The target is a bacterial response regulatory domain-containing protein.

Target sequence: MSKIYTVLLVDDDPDYLFHVAFYLRKAGFEVIAVESQAEAEQVIAKMKPDIAIFDLMMESDDSGFILCYKLKRKYPEVPVILATAVSRETGITFGLSGGQDRDWIRADLYLEKGVRPEQMELEIRKLLKI

Starting nanobody, numbered sequentially along its chain: QVQLVESGGGSVQAGGSLRLSCAASGNISSIKTMGWFRQGPGKEREGVASILPSIDVTYYTDSVKGRFTISQDNAKNTIYLQMNSLKPEDTAMYFCAGSRYRTLSHLAPEEVDYWGRGTQVTVSS

Structure prediction before any mutation:
């Protein structure tokens, strides 16, 4: 019997949340789907997911970074995907550079929200080594 | 083979409070999310609040945040909705819902496996 992996999926777009959760559940994952940083923090306080996918910009421009930091501080081994619709051409900095003057814990992968669900599944499996 | 039974509805003046209960019975092990929906006159059924009973994590739609509180008693397989500062627009039939999915936020009616029969809440101005 194979292990069932739990994905914490956080996104304030209800259609994206539903569509991605539906696909990942069909692919055999357990998915906890929440819409906000506050709800995600409740989940992180109560359990350890196997992997997390955070929408970068929700309540604020850095909600995804804050969640990544908080999850990694509590569960350093849990991989984190930051999903974003924002490109570098907009001038928004996500801490992707990892400069020496930043002590933030970095995400394991940055992924555009427009990727197909099949690509999302592939990246999840790579990070989980399954 | 799962039954959800609501109670606690009634009439109250604006500004008042009511507490709804939903007792779950039968083969409830498959239920991962429980919550409350409501349907007002001439409106579609909408989500109000939900809870992941296993980890006691809650969600509220914006229109009820700060006024309504969902809670649970796991020993009784019961969830509650404490409704404070009630407004006439809260008037609706309130339904208990159970889902096999751990969709806390924006639980869709299509994701609901079990519905209660509903309890009426009427808020007079």
């Amino acid at each position: 019997m194979s292990k069932i992996y739990t994905v914490l999926l956080v996104d304030d777009d209800p259609d994206y949340l539903f569509h991605v959760a539906f696909y990942l559940r069909k692919a055999g994952f357990e998915v906890i789907a929440v819409e906000s940083q506050a709800e995600a923090e409740q989940v992180i306080a109560k359990m350890k997911p196997d992997i997390a996918i955070f929408d970068l910009m929700m309540e604020s421009d850095d909600s995804g970074f804050i969640l990544c930091y908080k999850l990694k501080r509590k569960y350093p081994e849990v991989p984190v995907i930051l999903a974003t619709a924002v490109s570098r051409e907009t001038g928004i900095t996500f801490g992707l550079s990892g400069g020496q003057d930043r002590d933030w814990i970095r995400a394991d992968l940055y992924l555009e929200k427009g990727v197909r669900p099949e690509q999302m599944e592939l990246e999840i499996r790579k990070l989980l080594k399954i | 083979q799962v039954q959800l039974v609501e109670s606690g509805g009634g009439s109250v003046q604006a500004g008042g409070s009511l507490r709804l209960s939903c007792a779950a019975s039968g083969n409830i092990s498959s239920i991962k999310t429980m919550g409350w929906f409501r349907q007002g006159p001439g409106k579609e059924r909408e989500g109000v609040a939900s809870i992941l009973p296993s980890i006691d994590v809650t969600y509220y739609t914006d229109s009820v945040k700060g006024r309504f509180t969902i809670s649970q008693d796991n020993a009784k397989n019961t969830i509650y909705l404490q409704m404070n500062s009630l407004k006439p627009e809260d008037t609706a039939m309130y339904f208990c819902a159970g889902s096999r999915y751990r969709t806390l936020s924006h639980l869709a009616p299509e994701e609901v496996d079990y519905w209660g029969r509903g309890t009426q809440v009427t808020v007079s101005s």

Nothing here is measured experimentally; all structures and binding effects are computational predictions.

The first variant changes binder Ile55 to Val and Leu104 to Phe. Ile55, in the CDR2 loop, rests on target Val43, Lys46 and Met47, while Leu104, in CDR3, touches target Ala33, Val34 and Glu39. Given these substitutions, binding is expected to fall far short of the starting design's. No reliable pose emerges, so crowding by the larger ring is only a possibility.

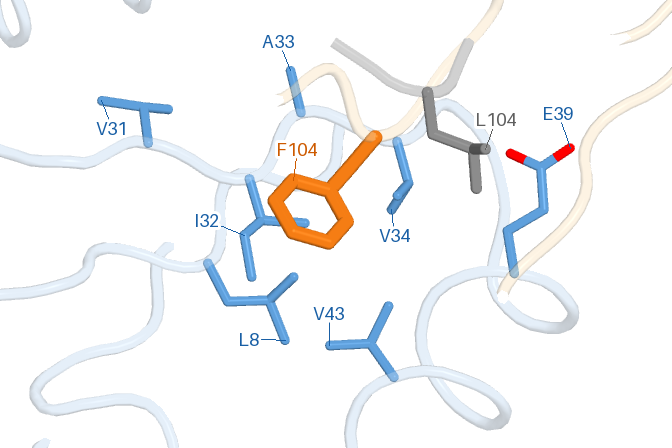
Binder Leu104 to Phe, overlaid on the earlier pose, with the old side chain gray, the new one orange and target residues including Val34 and Glu39 blue. Dashes in these pictures mark polar contacts in a single prediction; a bond that most other predictions lack is treated as absent in the text.

Next, binder Leu52 goes to Tyr, Tyr101 to Asp and Arg102 to Ile. Leu52 grazes target Ile32, Tyr101 lies against target Arg25, and Arg102 contacts target Ile32 and Ala33. The predicted affinity trails far behind that of the current lead, still the starting design. The binder cannot be placed with confidence, leaving the cause open.

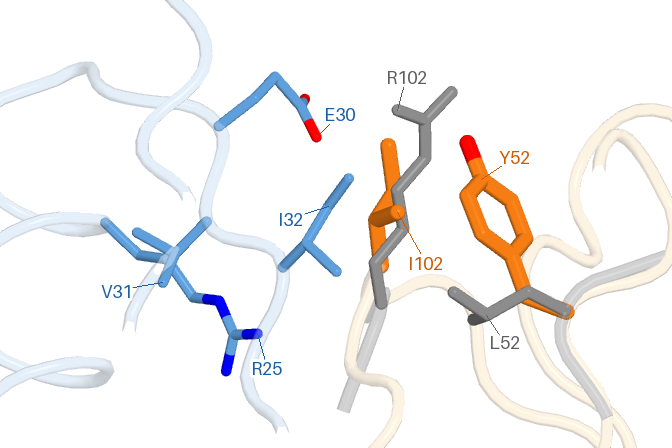
Binder Arg102 to Ile and Leu52 to Tyr, overlaid on the earlier pose near target Glu30 and Ile32.

Binder Val57 to Ile, Tyr59 to Phe and Arg102 to Leu come together. Val57 sits on target Gln42 and Val43, Tyr59 on target Glu35 and Glu39, and Arg102 on target Ile32. With these in place, modelled engagement is far worse than the current lead's. The pose is uncertain, though removing polar groups near an acidic surface may contribute.

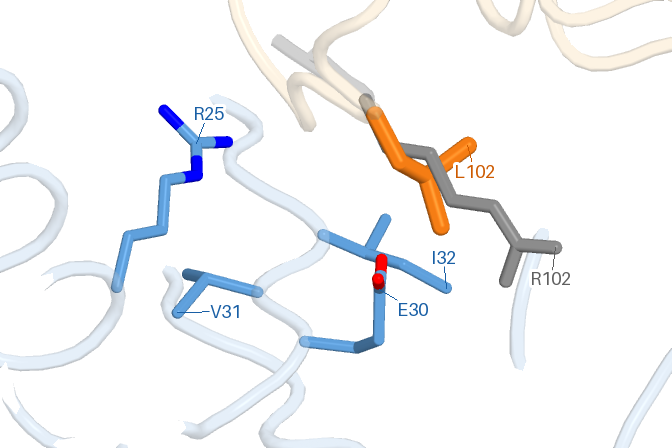
Binder Arg102 to Leu, overlaid on the earlier pose near target Glu30 and Ile32.

Another variant takes binder Val57 to Thr, Arg102 to Pro, Leu104 to Ala and His106 to Leu. The original side chains touch target Val43, Ile32, Val34 and Glu35, respectively. The short version: likely much worse binding. No dependable pose results. Proline lacks a backbone NH and might disturb the loop's pairing with target Ala33.

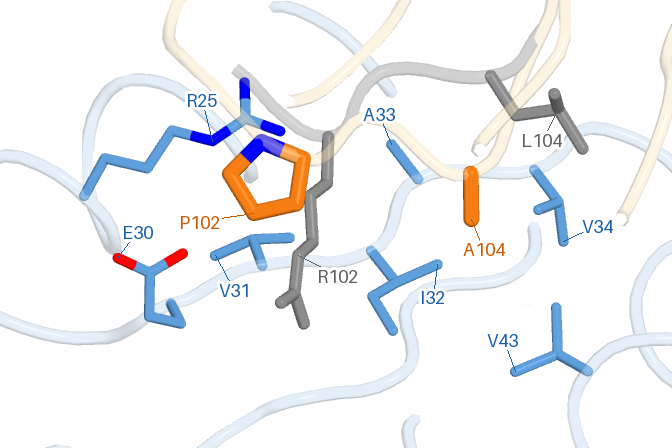
Binder Arg102 to Pro and Leu104 to Ala, overlaid on the earlier pose along target Ile32, Ala33 and Val34.

Binder Val57 to Leu and Arg102 to His, at the contacts with target Val43 and Ile32, accompany Ser105 to Leu. Ser105 hydrogen-bonds to target Ala33, Glu35 and Glu39. The complex is predicted to be far less tight than the current lead's. Its geometry is unresolved, but leucine cannot supply serine's side-chain hydrogen bonds.

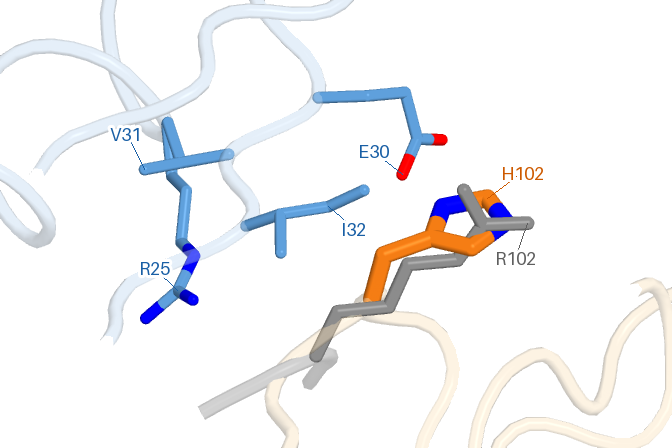
Binder Arg102 to His beside target Arg25, Glu30 and Ile32.

The next set is binder Ile28 to Thr, Tyr59 to Ser, Arg102 to Lys and Ala108 to Pro. Ile28, in CDR1, has no steady contact; Tyr59 touches target Glu35 and Glu39, Arg102 target Ile32 and Ala33, and Ala108 target Phe18. The variant is expected to surpass the current lead in binding, and all four substitutions carry forward. Lys102 adds a salt bridge to target Glu30 and a backbone hydrogen bond to target Arg25, while Ser59 hydrogen-bonds to Glu39. Thr28 and Pro108 make no lasting contact. The new polar bonds plausibly outweigh the losses, which include binder Ser105's pairing with target Ala33.

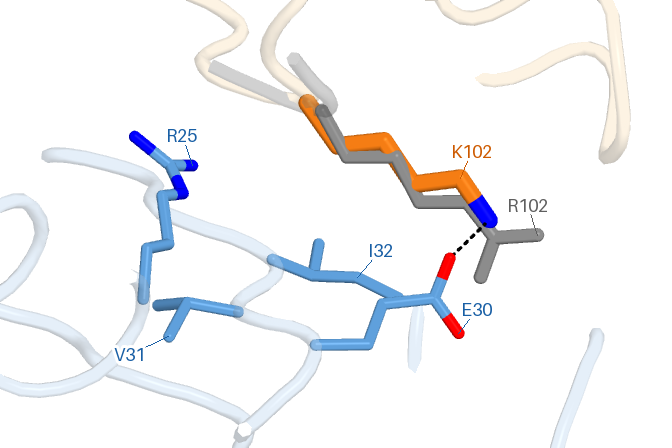
Binder Arg102 to Lys beside target Arg25, Glu30 and Ile32.

On that background, binder Ser59 goes to Tyr, Leu107 to Ile and Pro108 to Arg. Of these, only Ser59 has a steady partner, target Glu39. The computed affinity exceeds the current lead's, so this variant takes over. Arg108 forms a salt bridge with target Asp15 and lies against target Phe18, a pair suited to its charged tip and long stem. Tyr59 again covers target Glu35 and Glu39, binder Ser105 regains its backbone pairing, and Ile107 stays out of steady contact. Arg108 seems the likeliest contributor, though it is not tested alone.

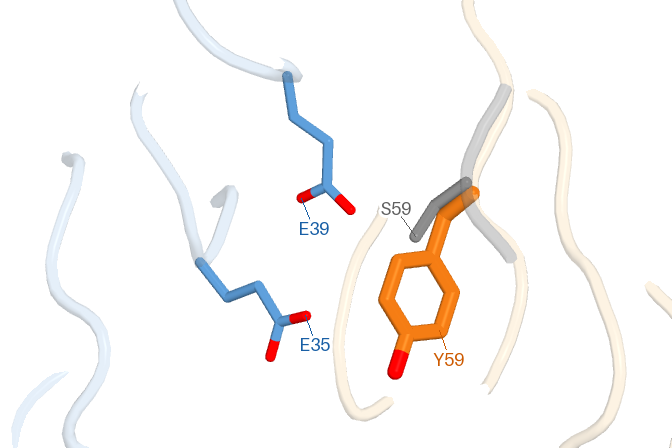
Binder Ser59 to Tyr near target Glu35 and Glu39.

Binder Lys102 to Arg and Arg108 to Ala alter the residues bridging to target Glu30 and Asp15. With both in place, the target is predicted to be engaged far worse than by the current lead. Packing on target Ile32 and Phe18 survives, but both salt bridges vanish, as does binder Ser105's backbone pairing. Positive charge alone seems insufficient at binder position 102, where lysine's reach may fit Glu30 better.

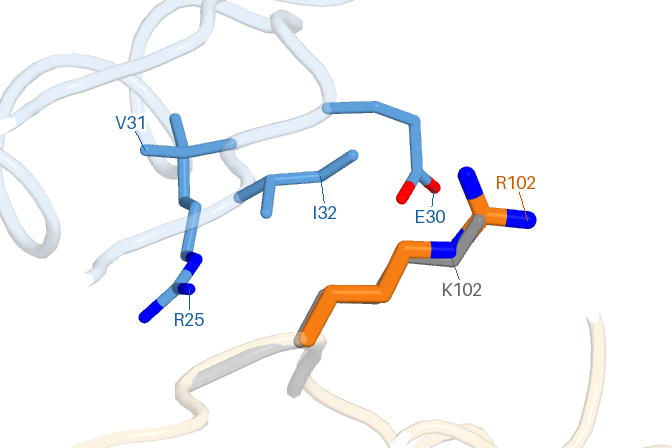
Binder Lys102 to Arg near target Glu30 and Ile32.

Binder Ser105 to Thr is paired with His106 to Leu. Ser105 lies along target Ala33, Val34 and Glu35; His106 touches target Pro14 and hydrogen-bonds to Glu35. In short, binding is likely much worse. There is no trustworthy pose, but an extra methyl may crowd the target strand, and leucine cannot replace histidine's hydrogen bond.

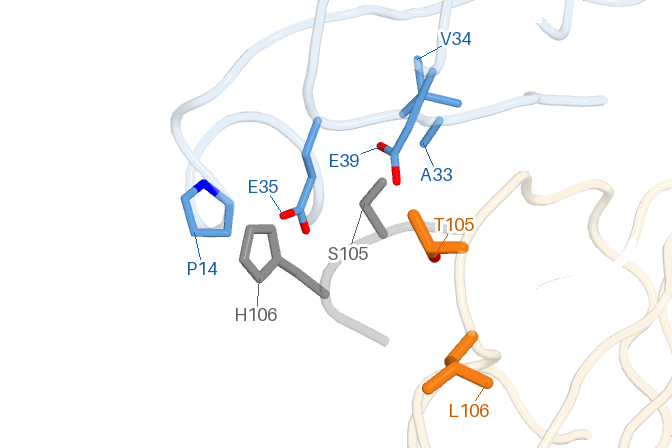
Binder Ser105 to Thr and His106 to Leu near target Pro14, Val34 and Glu35.

Binder Lys102 to Gln and Glu111 to Asp change the salt-bridge partners of target Glu30 and Arg25. The modelled complex binds far less tightly than the current lead. Neutral Gln102 keeps target Ile32 and Ala33 but loses Glu30. Asp111 holds neither Arg25 nor target Phe18, which Glu111 also touches, suggesting that aspartate is too short despite its matching charge.

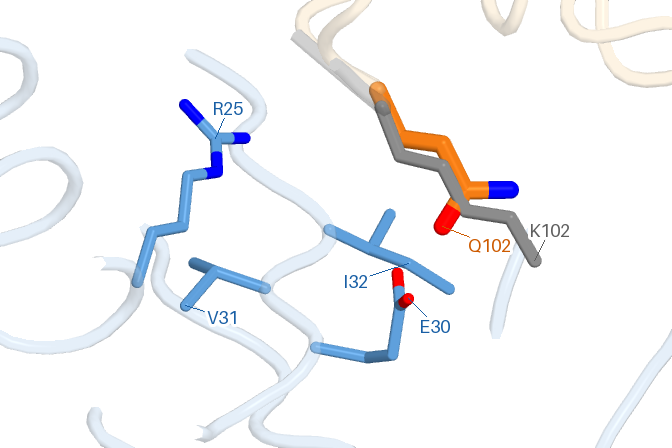
Binder Lys102 to Gln beside target Arg25, Glu30 and Ile32.

Next come binder Val57 to Leu, Thr58 to Phe, Tyr101 to Phe and Arg108 to Asn. Val57 and Thr58 contact target Gln42, Tyr101 target Arg25, and Arg108 target Asp15 and Phe18. Given these changes, binding is expected to fall well short of the current lead's. No pose is convincing; added bulk against the target helix and the lost charge are both possible causes.

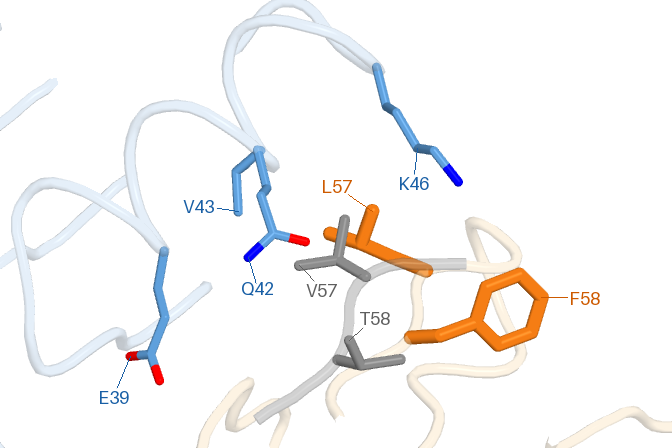
Binder Val57 to Leu and Thr58 to Phe near target Gln42, Val43 and Lys46.

In CDR2, binder Ser54 goes to Asp and Tyr59 to Ser. Ser54 has no steady partner, and Tyr59 rests on target Glu35 and Glu39. The predicted affinity exceeds the current lead's, and both substitutions are kept. Ser59 trades ring packing for a hydrogen bond to Glu39, while Asp54 makes no stable contact. That bond may help, but the reverse change at position 59 also appears in an improved variant, so the contacts do not fully explain the gain.

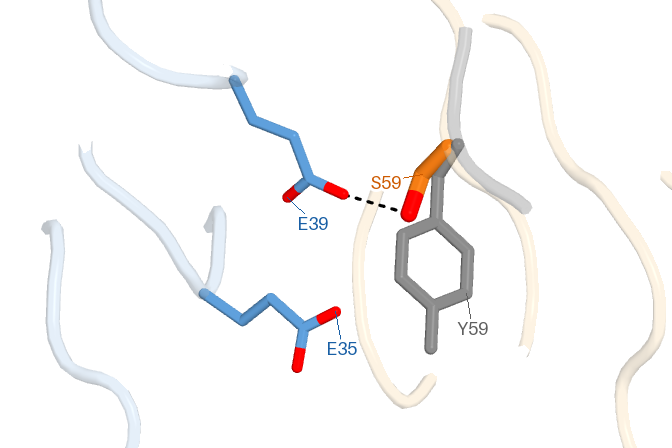
Binder Tyr59 to Ser near target Glu35 and Glu39.

Binder Thr58 to Tyr, Ser59 to Asn and Tyr101 to Trp enlarge residues that contact target Gln42, Glu39 and Arg25, respectively. With these in place, computed engagement is worse than the current lead's. All three keep their partners, and some contacts form elsewhere, although binder Ile55 stops packing against target Lys46. The contacts offer no clear explanation.

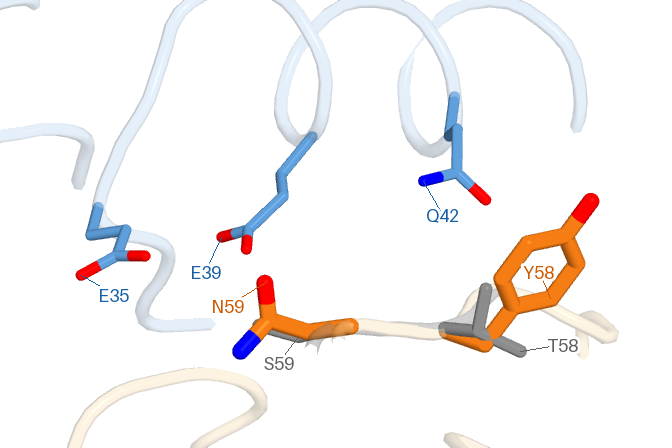
Binder Ser59 to Asn and Thr58 to Tyr near target Glu35, Glu39 and Gln42.

Another combination takes binder Ser59 to Gly, Leu104 to Phe and Arg108 to Pro. Ser59 bonds to target Glu39, Leu104 pairs with the backbone of target Ala33, and Arg108 bridges to target Asp15. The short version: likely far worse binding. All three interactions disappear, along with binder Ser105's pairing to Ala33. Phe104 still touches target Val34, but its bulk may push the loop away from the strand.

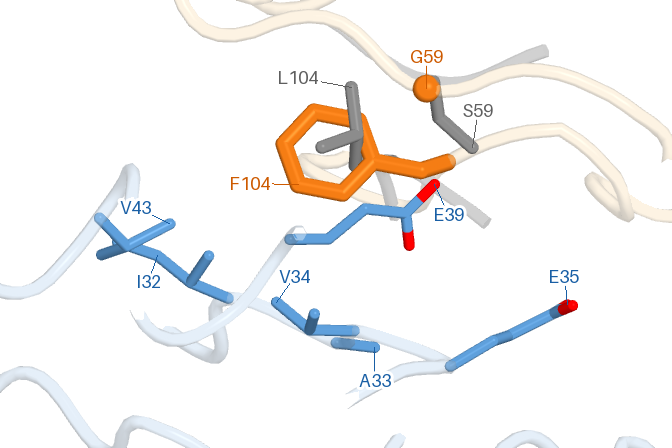
Binder Leu104 to Phe and Ser59 to Gly near target Ala33, Val34 and Glu39.

Binder His106 to Leu and Arg108 to Tyr replace residues bonded to target Glu35 and Asp15. The complex is predicted to be much looser than the current lead's. Leu106 has no steady contact. Tyr108 lies on target Pro14 and Phe18 and hydrogen-bonds to Asp15, which apparently cannot offset losing the salt bridge, the histidine contacts and binder Ser105's backbone pairing.

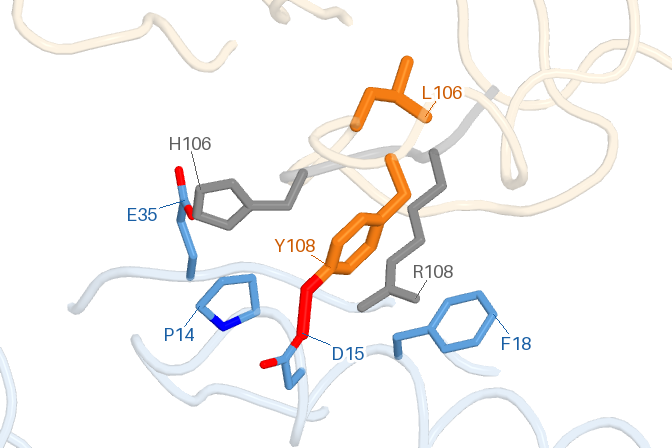
Binder Arg108 to Tyr and His106 to Leu among target Pro14, Asp15, Phe18 and Glu35.

Binder Tyr101 to Phe comes with Ser105 to Thr. Tyr101 leans on target Arg25, while Ser105 bonds to target Ala33, Glu35 and Glu39. The variant is expected to fall far short of the current lead in binding. Phe101 still touches Arg25, though binder Glu111 loses its salt bridge there. Of serine's hydrogen bonds, Thr105 keeps only the one to Glu39, suggesting that a branched side chain fits poorly against the strand.

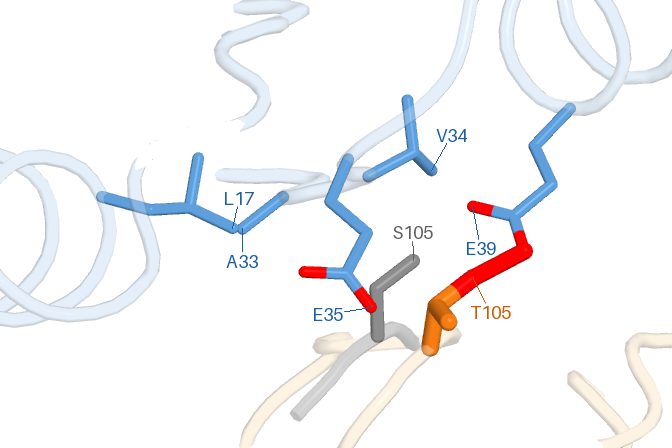
Binder Ser105 to Thr beside target Ala33, Val34, Glu35 and Glu39.

Binder Asp56 goes to Glu, Lys102 to Ile, Ser105 to Gly and Arg108 to Asp. The existing residues bond to target Lys46, Glu30, Glu39 and Asp15, respectively, among other contacts. The computed affinity trails the current lead's by a wide margin. Glu56 and Gly105 only brush the target, both salt bridges are gone, and binder His106 loses its side-chain hold on target Glu35. Asp108 still touches target Phe18 but may be repelled by Asp15.

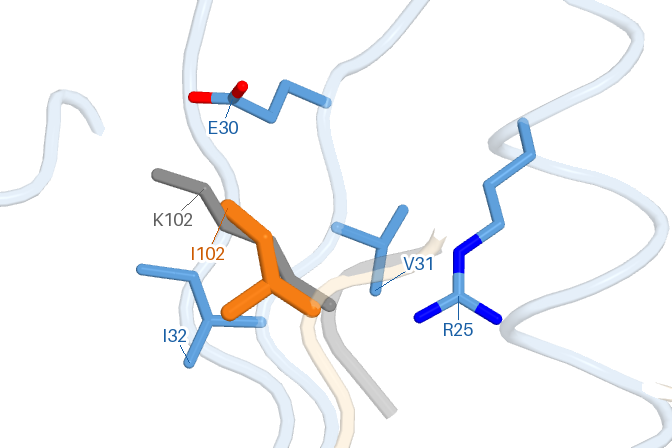
Binder Lys102 to Ile beside target Arg25, Glu30 and Ile32.

The best design overall is the variant that introduces Ser54 to Asp with Tyr59 to Ser. Relative to the start, it also carries Ile28 to Thr, Arg102 to Lys, Leu107 to Ile and Ala108 to Arg. It is predicted to bind far better than the starting nanobody, with a confidently modelled interface.

Final sequence: QVQLVESGGGSVQAGGSLRLSCAASGNTSSIKTMGWFRQGPGKEREGVASILPDIDVTSYTDSVKGRFTISQDNAKNTIYLQMNSLKPEDTAMYFCAGSRYKTLSHIRPEEVDYWGRGTQVTVSS

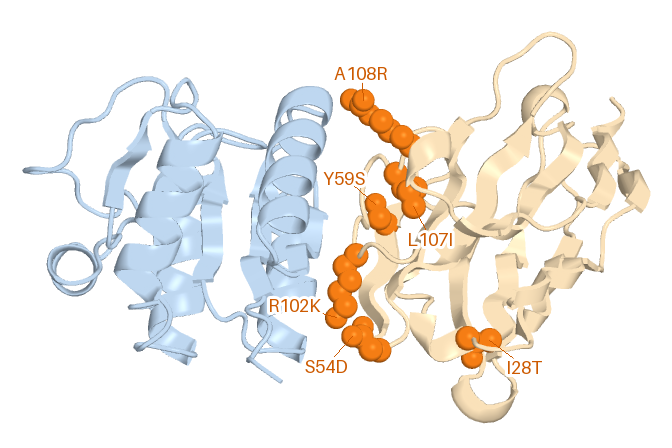
The whole final complex, with the target pale blue, the binder pale orange and side chains that differ from the start as orange spheres.

The predictions favor a binder whose CDR3 backbone pairs with target Ala33 through positions 102, 104 and 105, with salt bridges around that pairing. Binder Lys102 meets target Glu30, binder Arg108 meets target Asp15 while covering target Phe18, and binder Glu111 meets target Arg25. Within the loop, the preferred residues are leucine at 104 against target Val34, a small, unbranched serine at 105 for target Glu35 and Glu39, and a hydrogen-bonding histidine at 106 for target Glu35. Binder Tyr101 and Thr103 add to the hold on target Arg25.

In CDR2, the favored design sets aliphatic Ile55 and Val57 against the target helix around Val43, with backbone bonds from Asp56 and Thr58. Serine and tyrosine both appear workable at binder position 59, facing target Glu39. Binder Thr28, Asp54 and Ile107 make no steady contact, and their value is unresolved.

The predictions disfavor variants that remove the salt bridges, put an aromatic ring at 104, replace Ser105 or place leucine at 106, although each change is tested only alongside others. Even lysine to arginine, glutamate to aspartate and serine to threonine accompany large predicted losses, so this target appears to select for side-chain length and shape as well as charge.